# Tuning an antibody against ribosomal protein uS15

The target is small ribosomal subunit protein uS15 from Picrophilus torridus: MARMHTRKRGRSGSKRIEVRERPSWIQYSDDEIKEMIVKMRKQGMTKSMIGIRLRDQYAIPGTRPVLHMKLGQVLKENNLESDVPEDLQALIERYKRAMKHLSLNKHDMNNKRKAQLIMSKMLRLIRYYKRTSRLPQDWSLERVLQ

The starting antibody Fv, numbered sequentially along each chain: VH: QVQLQESGPGLVKPSETLSLTCTVSGFSLTFSWLHWVRQAPGKGLEWLGVIEGVVDTEYNTPFTSRLTISVDTSKNQFSLKLSSVTAADTAVYYCARDSQIYLLHWGQGTLVTVSS VL: EIVLTQSPDFQSVTPKEKVTITCRASQSVSSFLHWYQQKPDQSPKLLIKHASTLVSGIPSRFSGSGSGTDFTLTINSLEAEDAATYYCQQDYSDIFTFGQGTKLEIK

Here is the predicted structure of the unmutated complex.
Amino acid sequence: MARMHTRKRGRSGSKRIEVRERPSWIQYSDDEIKEMIVKMRKQGMTKSMIGIRLRDQYAIPGTRPVLHMKLGQVLKENNLESDVPEDLQALIERYKRAMKHLSLNKHDMNNKRKAQLIMSKMLRLIRYYKRTSRLPQDWSLERVLQ
Amino acid sequence: QVQLQESGPGLVKPSETLSLTCTVSGFSLTFSWLHWVRQAPGKGLEWLGVIEGVVDTEYNTPFTSRLTISVDTSKNQFSLKLSSVTAADTAVYYCARDSQIYLLHWGQGTLVTVSS
Amino acid sequence: EIVLTQSPDFQSVTPKEKVTITCRASQSVSSFLHWYQQKPDQSPKLLIKHASTLVSGIPSRFSGSGSGTDFTLTINSLEAEDAATYYCQQDYSDIFTFGQGTKLEIK
């Protein structure tokens, strides 16, 4: 598959002045850093946790100064951008809508039942994703729904 | 302060239904995996089942026909019913809660004796 | 059903010695193996989660290791208060199981 690049490397002029210098204390190559990020994500770490780990343990201040990419972009290239698996995220959004409706229509028993069923599906998926390391063991649905 | 406390009759006759309640405080029943575990005198721990999100249950295989776990959110309680009991069901029954770490919070346990 | 077999069933130990308890699963449970301590007339207390992670508030003399089918709980320098029964438990399966228990007594 051909790699699509909008710009060639080594262009002179204004483009060179926009390129940020790599911090001199970074002892890892770009590919090594990307591999670290992917490994941490597959172990269930959030973007925030990955950023903190890169800074605190590996002395990497962020992906932008080093890779010229946002952390989300690195994860997107590997189909790992969402902190939360897509099916769970969808259930979270459905639950939020059901609860908003209940706050306005407290006696809607059909919607109350739907919210309970959605909650049950979410908890089952969370258990599964913690077992498969797709979510961190300390991940909390309650914090997300607050 | 997370707290769980089992309650129910200490003596149940054979063939009847064992009924226990766990009263909870300090956490949301809705966001919890709520478990029952038992321990026959002098024996090890036996997992009975779980209820997730107030409606979804999973029961240990020997108990699928006899066990019911349910939640009453208005009373901050979840319950165990075990039908058709025999002397083999004599045990200390524990309720336990999991929100992030399986079986982190346990009740004190209640002894149920099945005897004529 | 995943069967967990602990070894030994019983051990009488001298304070300050190192104690090792093993748990073997009948099939892989990856790292989803946990250790509990139960003192007489008390509820079980979680010590180690996910094979090797020490639970907050548990003394550092406790440690866990292993993955797959073979797991170990270690008490590096036994104290008198550690006399208890120890259980491993897996939650890899939807049906949770416990090991049969290992009772530690102080000589």
């Amino acid at each position: 598959m051909a790699r699509m690049h909008t710009r060639k490397r080594g262009r002179s002029g204004s483009k060179r002045i926009e390129v940020r210098e790599r911090p001199s204390w970074i002892q890892y190559s770009d590919d090594e850093i990307k591999e670290m990020i992917v490994k941490m994500r597959k172990q269930g770490m959030t973007k925030s946790m990955i950023g903190i780990r890169l800074r605190d343990q590996y002395a990497i201040p962020g992906t932008r100064p080093v890779l010229h990419m946002k952390l989300g972009q690195v994860l997107k290239e590997n189909n790992l951008e969402s902190d939360v698996p897509e099916d769970l995220q969808a259930l979270i959004e459905r639950y939020k809508r059901a609860m908003k409706h209940l706050s306005l229509n407290k006696h809607d028993m059909n919607n109350k039942r739907k919210a309970q069923l959605i909650m049950s599906k979410m908890l089952r998926l969370i258990r599964y994703y913690k077992r498969t390391s797709r979510l961190p063991q300390d991940w909390s649905l309650e914090r997300v729904l607050q | 302060q997370v707290q769980l406390q089992e309650s129910g009759p200490g003596l149940v006759k054979p063939s009847e239904t064992l009924s226990l309640t766990c009263t909870v405080s300090g956490f949301s029943l809705t966001f919890s995996w709520l478990h029952w575990v038992r321990q026959a005198p002098g024996k090890g721990l036996e997992w009975l089942g779980v209820i997730e999100g107030v409606v979804d249950t999973e029961y240990n295989t020997p108990f699928t026909s006899r066990l019911t776990i349910s939640v009453d959110t208005s009373k901050n309680q979840f319950s165990l019913k075990l039908s058709s009991v025999t002397a083999a069901d004599t045990a200390v029954y524990y309720c336990a809660r999991d929100s992030q770490i399986y079986l982190l919070h346990w009740g004190q346990g209640t002894l149920v004796t099945v005897s004529s | 059903e995943i069967v967990l077999t602990q070894s030994p069933d019983f051990q009488s130990v001298t304070p300050k010695e190192k104690v090792t308890i093993t748990c073997r699963a009948s099939q892989s449970v990856s790292s989803f193996l946990h250790w509990y301590q139960q003192k007489p007339d008390q509820s079980p207390k979680l010590l180690i989660k996910h094979a090797s992670t020490l639970v907050s508030g548990i003394p550092s003399r406790f440690s866990g290791s292993g993955s797959g089918t073979d797991f170990t709980l270690t008490i590096n320098s036994l104290e008198a208060e550690d006399a208890a029964t120890y259980y491993c438990q897996q939650d890899y399966s939807d049906i949770f199981t416990f090991g049969q228990g290992t009772k530690l007594e102080i000589k």

All structures here are computed, so every effect on binding is a prediction rather than a measurement.

## Candidate 1

The variant with VH W33F/Q100D and VL D94E should bind less tightly than the starting design. It shrinks an aromatic ring, adds one acid and lengthens another. Neither design docks convincingly, so contacts cannot explain the drop.

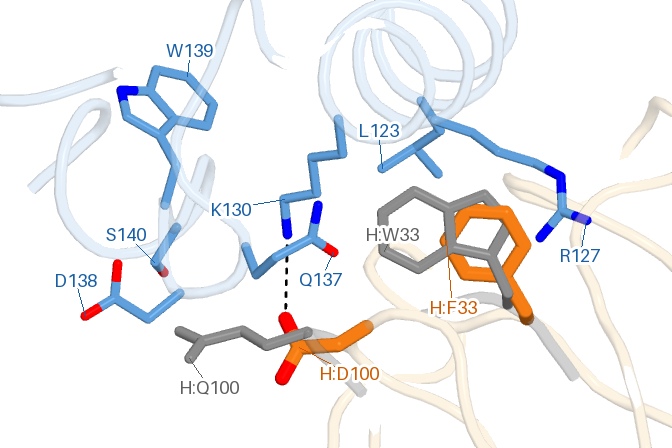
VH Q100D/W33F near target R127 and K130, with old side chains gray, new ones orange and target residues blue. In every panel, a dashed line is a polar contact in that particular model; the text follows the consensus of the predictions, so the two can differ.

## Candidate 2

VH G53Y/Y102E likely makes a looser binder than the start. CDR-H2 trades a flexible glycine for a bulky ring, and CDR-H3 trades a ring for an acid. There is still no reliable complex to interpret.

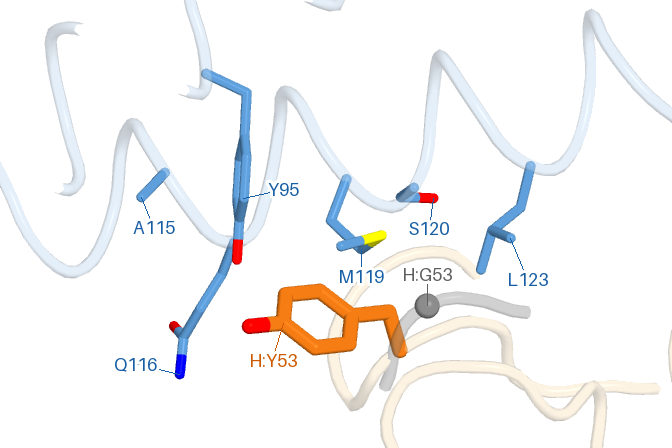
VH G53Y near target Q116, M119 and S120.

## Candidate 3

In our computational screen, VH T57D with VL F96Q is predicted to weaken binding. Both side chains become more polar, the antibody's placement remains uncertain, and the starting design stays the current lead.

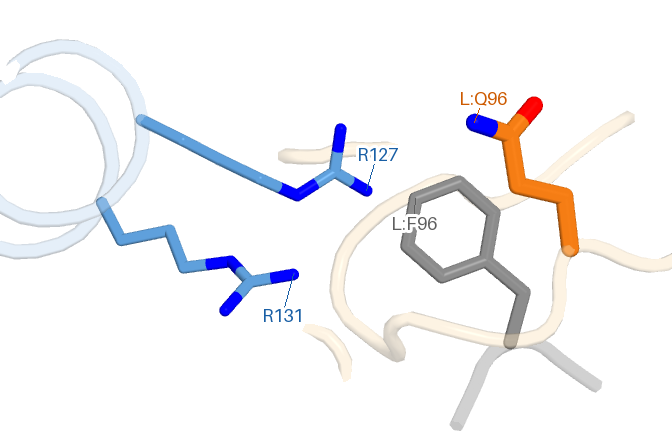
VL F96Q near target R127 and R131.

## Candidate 4

The variant with VH W33M/D98E and VL F96W binds better, by prediction, and becomes the current lead. A well-defined complex appears, yet VH M33 only grazes target R127, and VH E98 and VL W96 hold no persistent contact. The benefit may be indirect, perhaps through loop shape.

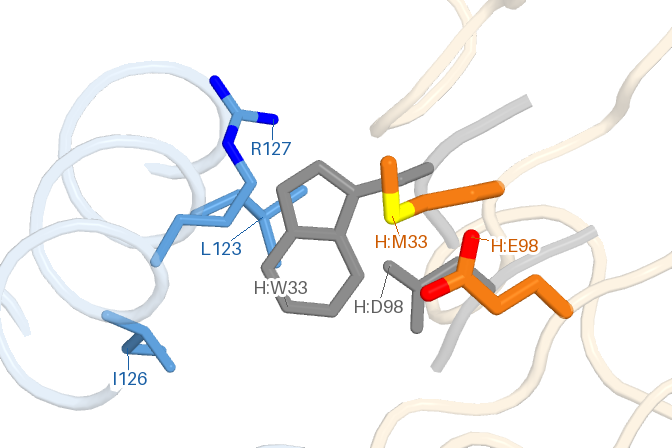
VH W33M/D98E near target L123, I126 and R127.

## Candidate 5

Consider VH F31L/Q100N/I101L, which is predicted to worsen binding sharply. In the current lead, VH F31 rests against target M119, L141, E142 and L145. VH Q100 hydrogen-bonds to target K130, S140 and the backbone of L141 and E142, while VH I101 touches D138. These conservative changes together leave no dependable docking, perhaps because neighboring supports shift at once.

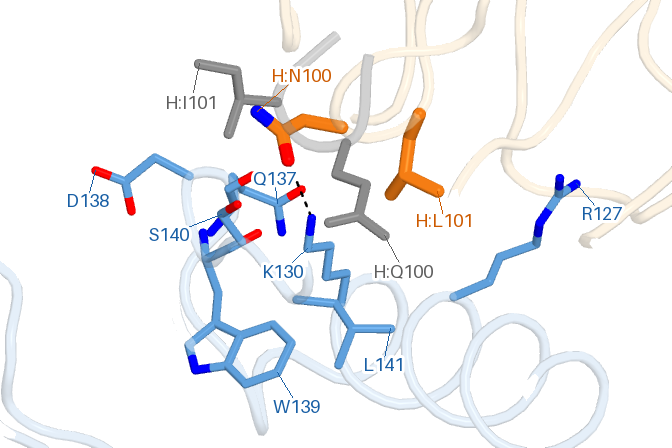
VH Q100N/I101L near target K130, D138 and S140.

## Candidate 6

VH M33W/D56Y with VL H50I is probably a loss for predicted binding. VH W33 packs against target L123 and R127, but VH Y56 gives up the salt bridge to R124, and VH E52 switches its own from R127 to R124. VL I50 cannot keep histidine's hydrogen bond to target Q137. The extra packing may not repay these polar losses.

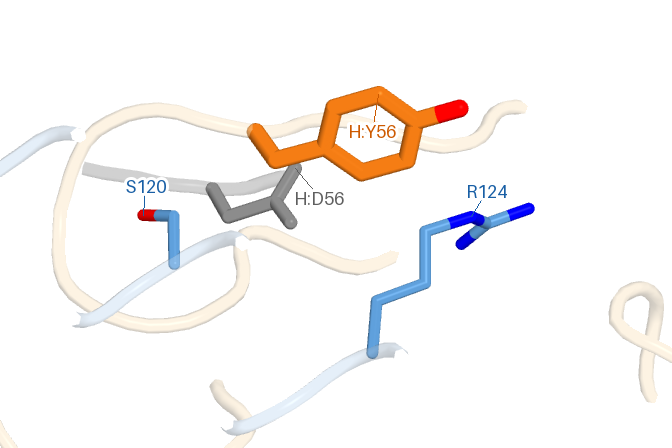
VH D56Y near target S120 and R124.

## Candidate 7

The variant with VH F31R and VL H50T/Y92Q should bind less tightly than the current lead. Previously, VH F31 covered the greasy patch around target M119, VL H50 hydrogen-bonded to Q137, and the VL Y92 backbone bonded to R131. Now no clear binding mode emerges. Arginine may suit that patch poorly, though its effect is not isolated.

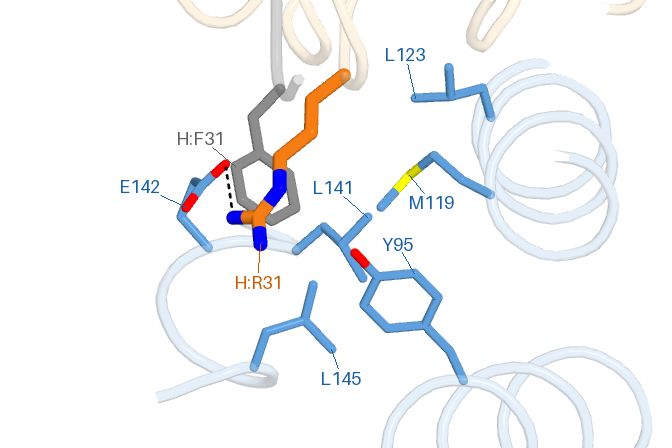
VH F31R near target M119, L141 and L145.

## Candidate 8

VH E52F/I101L is expected to make a tighter binder, and both changes carry forward. VH F52 gives up a salt bridge to target R127 but lies across L123, R124 and R127, adding a backbone hydrogen bond to S120. VH L101 meets target R127, K130 and R131, where isoleucine touched D138. VH V54 and V55 also gain packing, although VH Q100 loses hydrogen bonds. Arginine and lysine have long hydrocarbon stems, which may explain why nonpolar partners fit here.

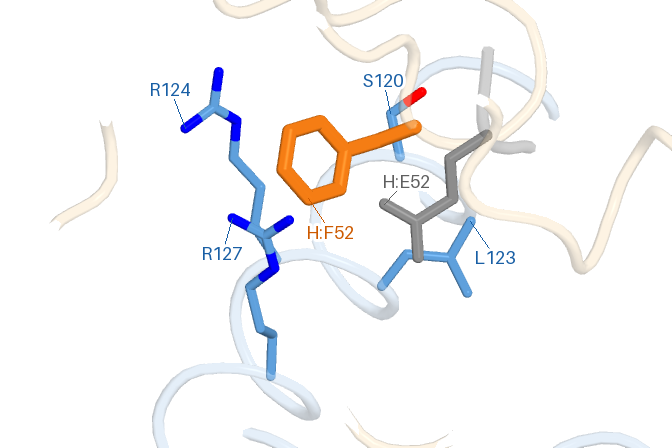
VH E52F near target S120, L123, R124 and R127.

## Candidate 9

In our screen, VH E98D with VL H50Q is predicted to weaken binding. The shorter acid still pairs with target R127, and glutamine still hydrogen-bonds to Q137, so the direct contacts explain little. Elsewhere, some contacts form, while VH D56 and Q100 lose hydrogen bonds to target S120 and Q137, respectively.

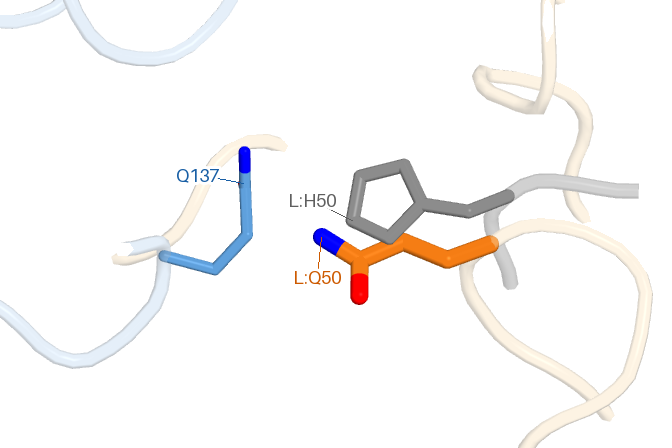
VL H50Q near target Q137.

## Candidate 10

The VH F52E/Q100D/L101I variant binds about equally, by prediction, so the current lead stays. The two reversions restore the salt bridge to target R127 and contact with D138, while packing on R113, Q116 and L117 disappears. VH D100 leaves target Q137 to hydrogen-bond with K130, S140 and the backbone of L141 and E142, despite E142's like charge. This polar network may offset the lost packing.

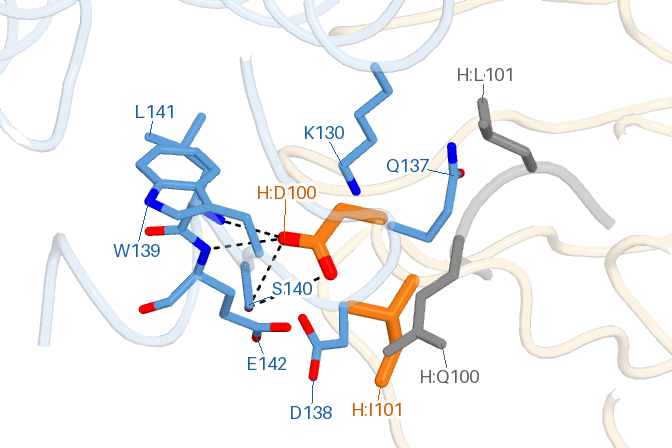
VH Q100D/L101I near target K130, D138 and S140, with the old binder laid onto the new pose.

## Candidate 11

Consider VH Q100Y with VL D91N/W96H, which is predicted to leave binding about where it was. VH Y100 trades a hydrogen bond to target Q137 for packing against I126 and K130. VL H96 makes the opposite trade at target R127, and VL N91 keeps the backbone bond to R131. The exchanges seem to cancel, and none is kept.

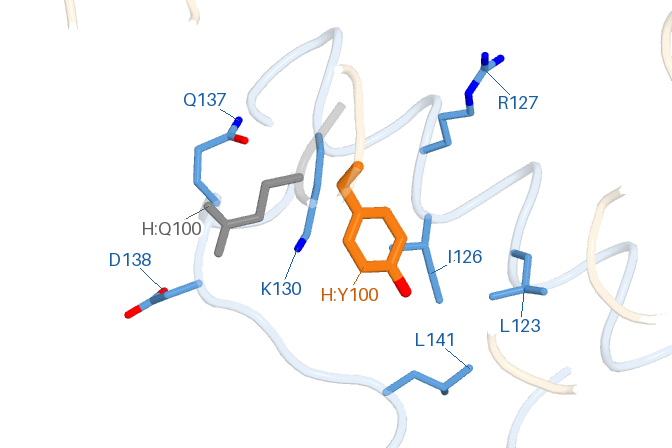
VH Q100Y near target I126, K130 and Q137.

## Candidate 12

VH F52E with VL F32S is a large predicted loss for binding. One ring had covered target L123, R124 and R127, and the other leaned on R131. Without them, the antibody has no convincing placement. Since VH E52 is tolerated in candidate 10, the damage may come from the small serine or from the combination.

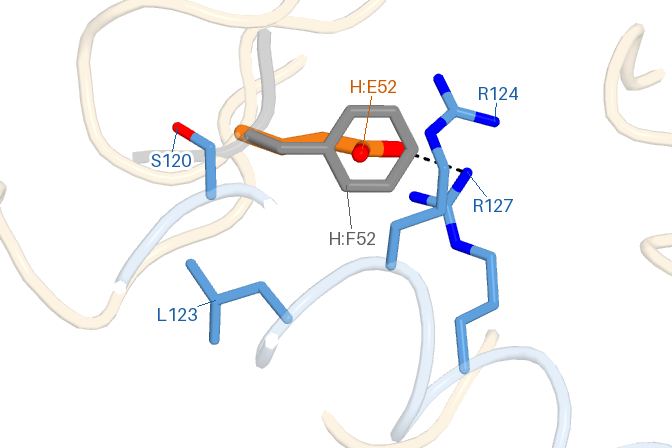
VH F52E near target L123, R124 and R127.

## Candidate 13

The variant with VH T30I/F31L and VL F32H should bind more tightly, and becomes the current lead. VL H32 keeps a ring against target R131 and adds a hydrogen bond to its backbone, while VL D91 gains a salt bridge to the same arginine. VH L31 retains target M119 and E142 but loses L145, and VH I30 makes only glancing contact. The fuller grip on R131 is a plausible cause, even as VL H50 lets go of target Q137.

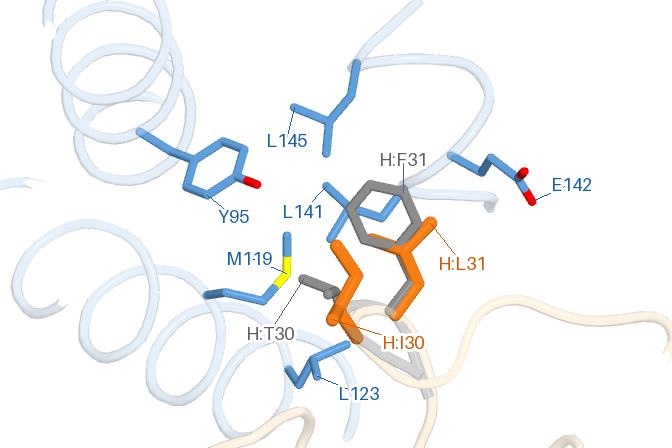
VH T30I/F31L near target M119, L123 and E142.

## Candidate 14

VH Q100H/L101Q with VL S93W likely makes a looser binder in the models. VH H100 shifts from target Q137 to I126 and K130. VH Q101 bonds to the backbone of target K130 but loses leucine's contact with R127. VL W93, like serine before it, only brushes target R131, and the VL D91 salt bridge disappears. Looser holds on both arginines may be responsible.

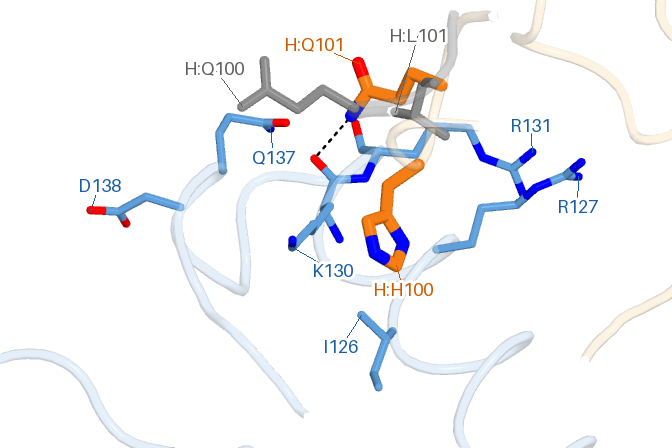
VH Q100H/L101Q near target R127, K130 and R131.

## Candidate 15

In our screen, VH D56G/Q100N is predicted to strengthen binding slightly, and both changes are kept. VH N100 still touches target Q137 and adds hydrogen bonds to its backbone and to K130. VH G56 keeps a backbone bond to target S120 but forfeits the R124 salt bridge, possibly limiting the gain. The current lead now holds all three changes from candidate 5, suggesting that their value depends on their surroundings.

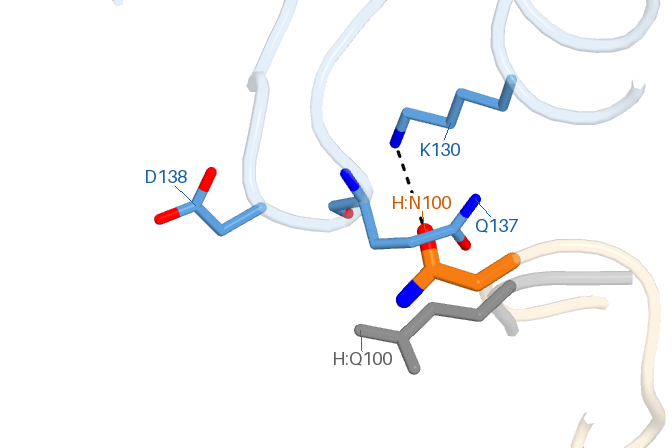
VH Q100N near target K130, Q137 and D138.

## Candidate 16

The VH I30M/V50W/G56Q variant binds far worse, by prediction. VH I30 and V50 had only skimmed the target, and VH G56 reached S120 through its backbone. With bulkier replacements, no reliable complex forms. Crowding or altered loop shape is possible, but the contacts single out no culprit.

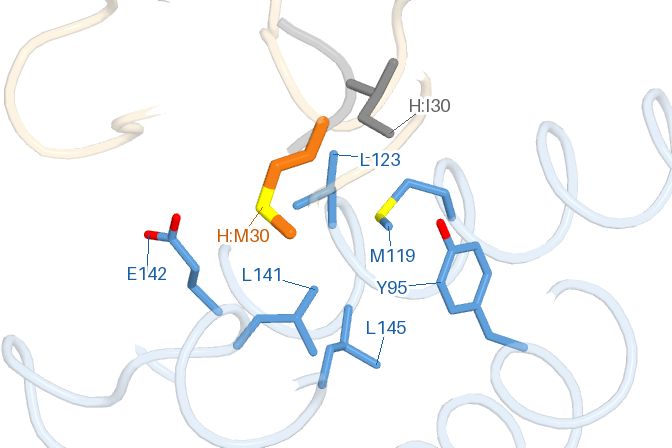
VH I30M near target Y95, M119 and L123.

## What this target wants

Candidate 15 is the overall best, predicted to bind far better than the start: VH: QVQLQESGPGLVKPSETLSLTCTVSGFSLILSMLHWVRQAPGKGLEWLGVIFGVVGTEYNTPFTSRLTISVDTSKNQFSLKLSSVTAADTAVYYCARESNLYLLHWGQGTLVTVSS VL: EIVLTQSPDFQSVTPKEKVTITCRASQSVSSHLHWYQQKPDQSPKLLIKHASTLVSGIPSRFSGSGSGTDFTLTINSLEAEDAATYYCQQDYSDIWTFGQGTKLEIK

It carries VH T30I/F31L/W33M/E52F/D56G/D98E/Q100N/I101L and VL F32H/F96W.

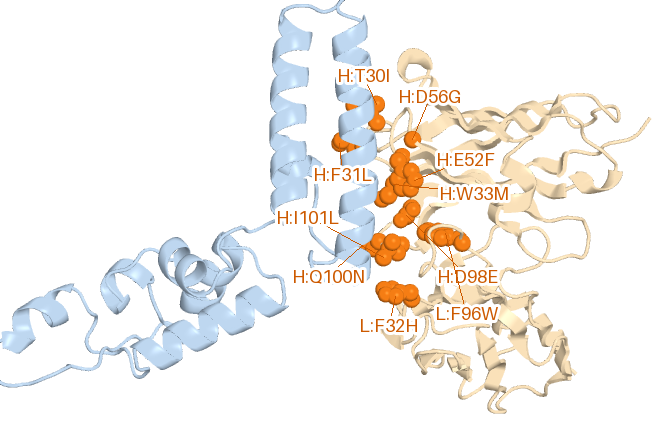
The final complex, with the target pale blue, the binder pale orange and side chains that differ from the start as orange spheres.

The predictions favor surrounding the target's helical arginines with both acids and nonpolar surfaces. VH E58 pairs with target R124, VH E98 with R127, VL D91 with R131, and VL D94 with R127 and R131. Packing against these arginines comes from aromatic VH F52 and VL W96, nonpolar VH M33 and L101, and VL H32, a ring that also hydrogen-bonds.

Around this core, they favor hydrophobic side chains at VH 31, against target M119, and at VH 54 and 55, against Q116 and L117. The CDR-H2 backbone holds target S120, and a short amide at VH 100 links K130 and Q137, although aspartate and tyrosine are tolerated there in other combinations.

The models disfavor combinations that put arginine at VH 31, remove the rings at both VH 52 and VL 32, or add bulk at VH 50 and 56. Every candidate changes several residues, so each preference remains an inference tied to its context.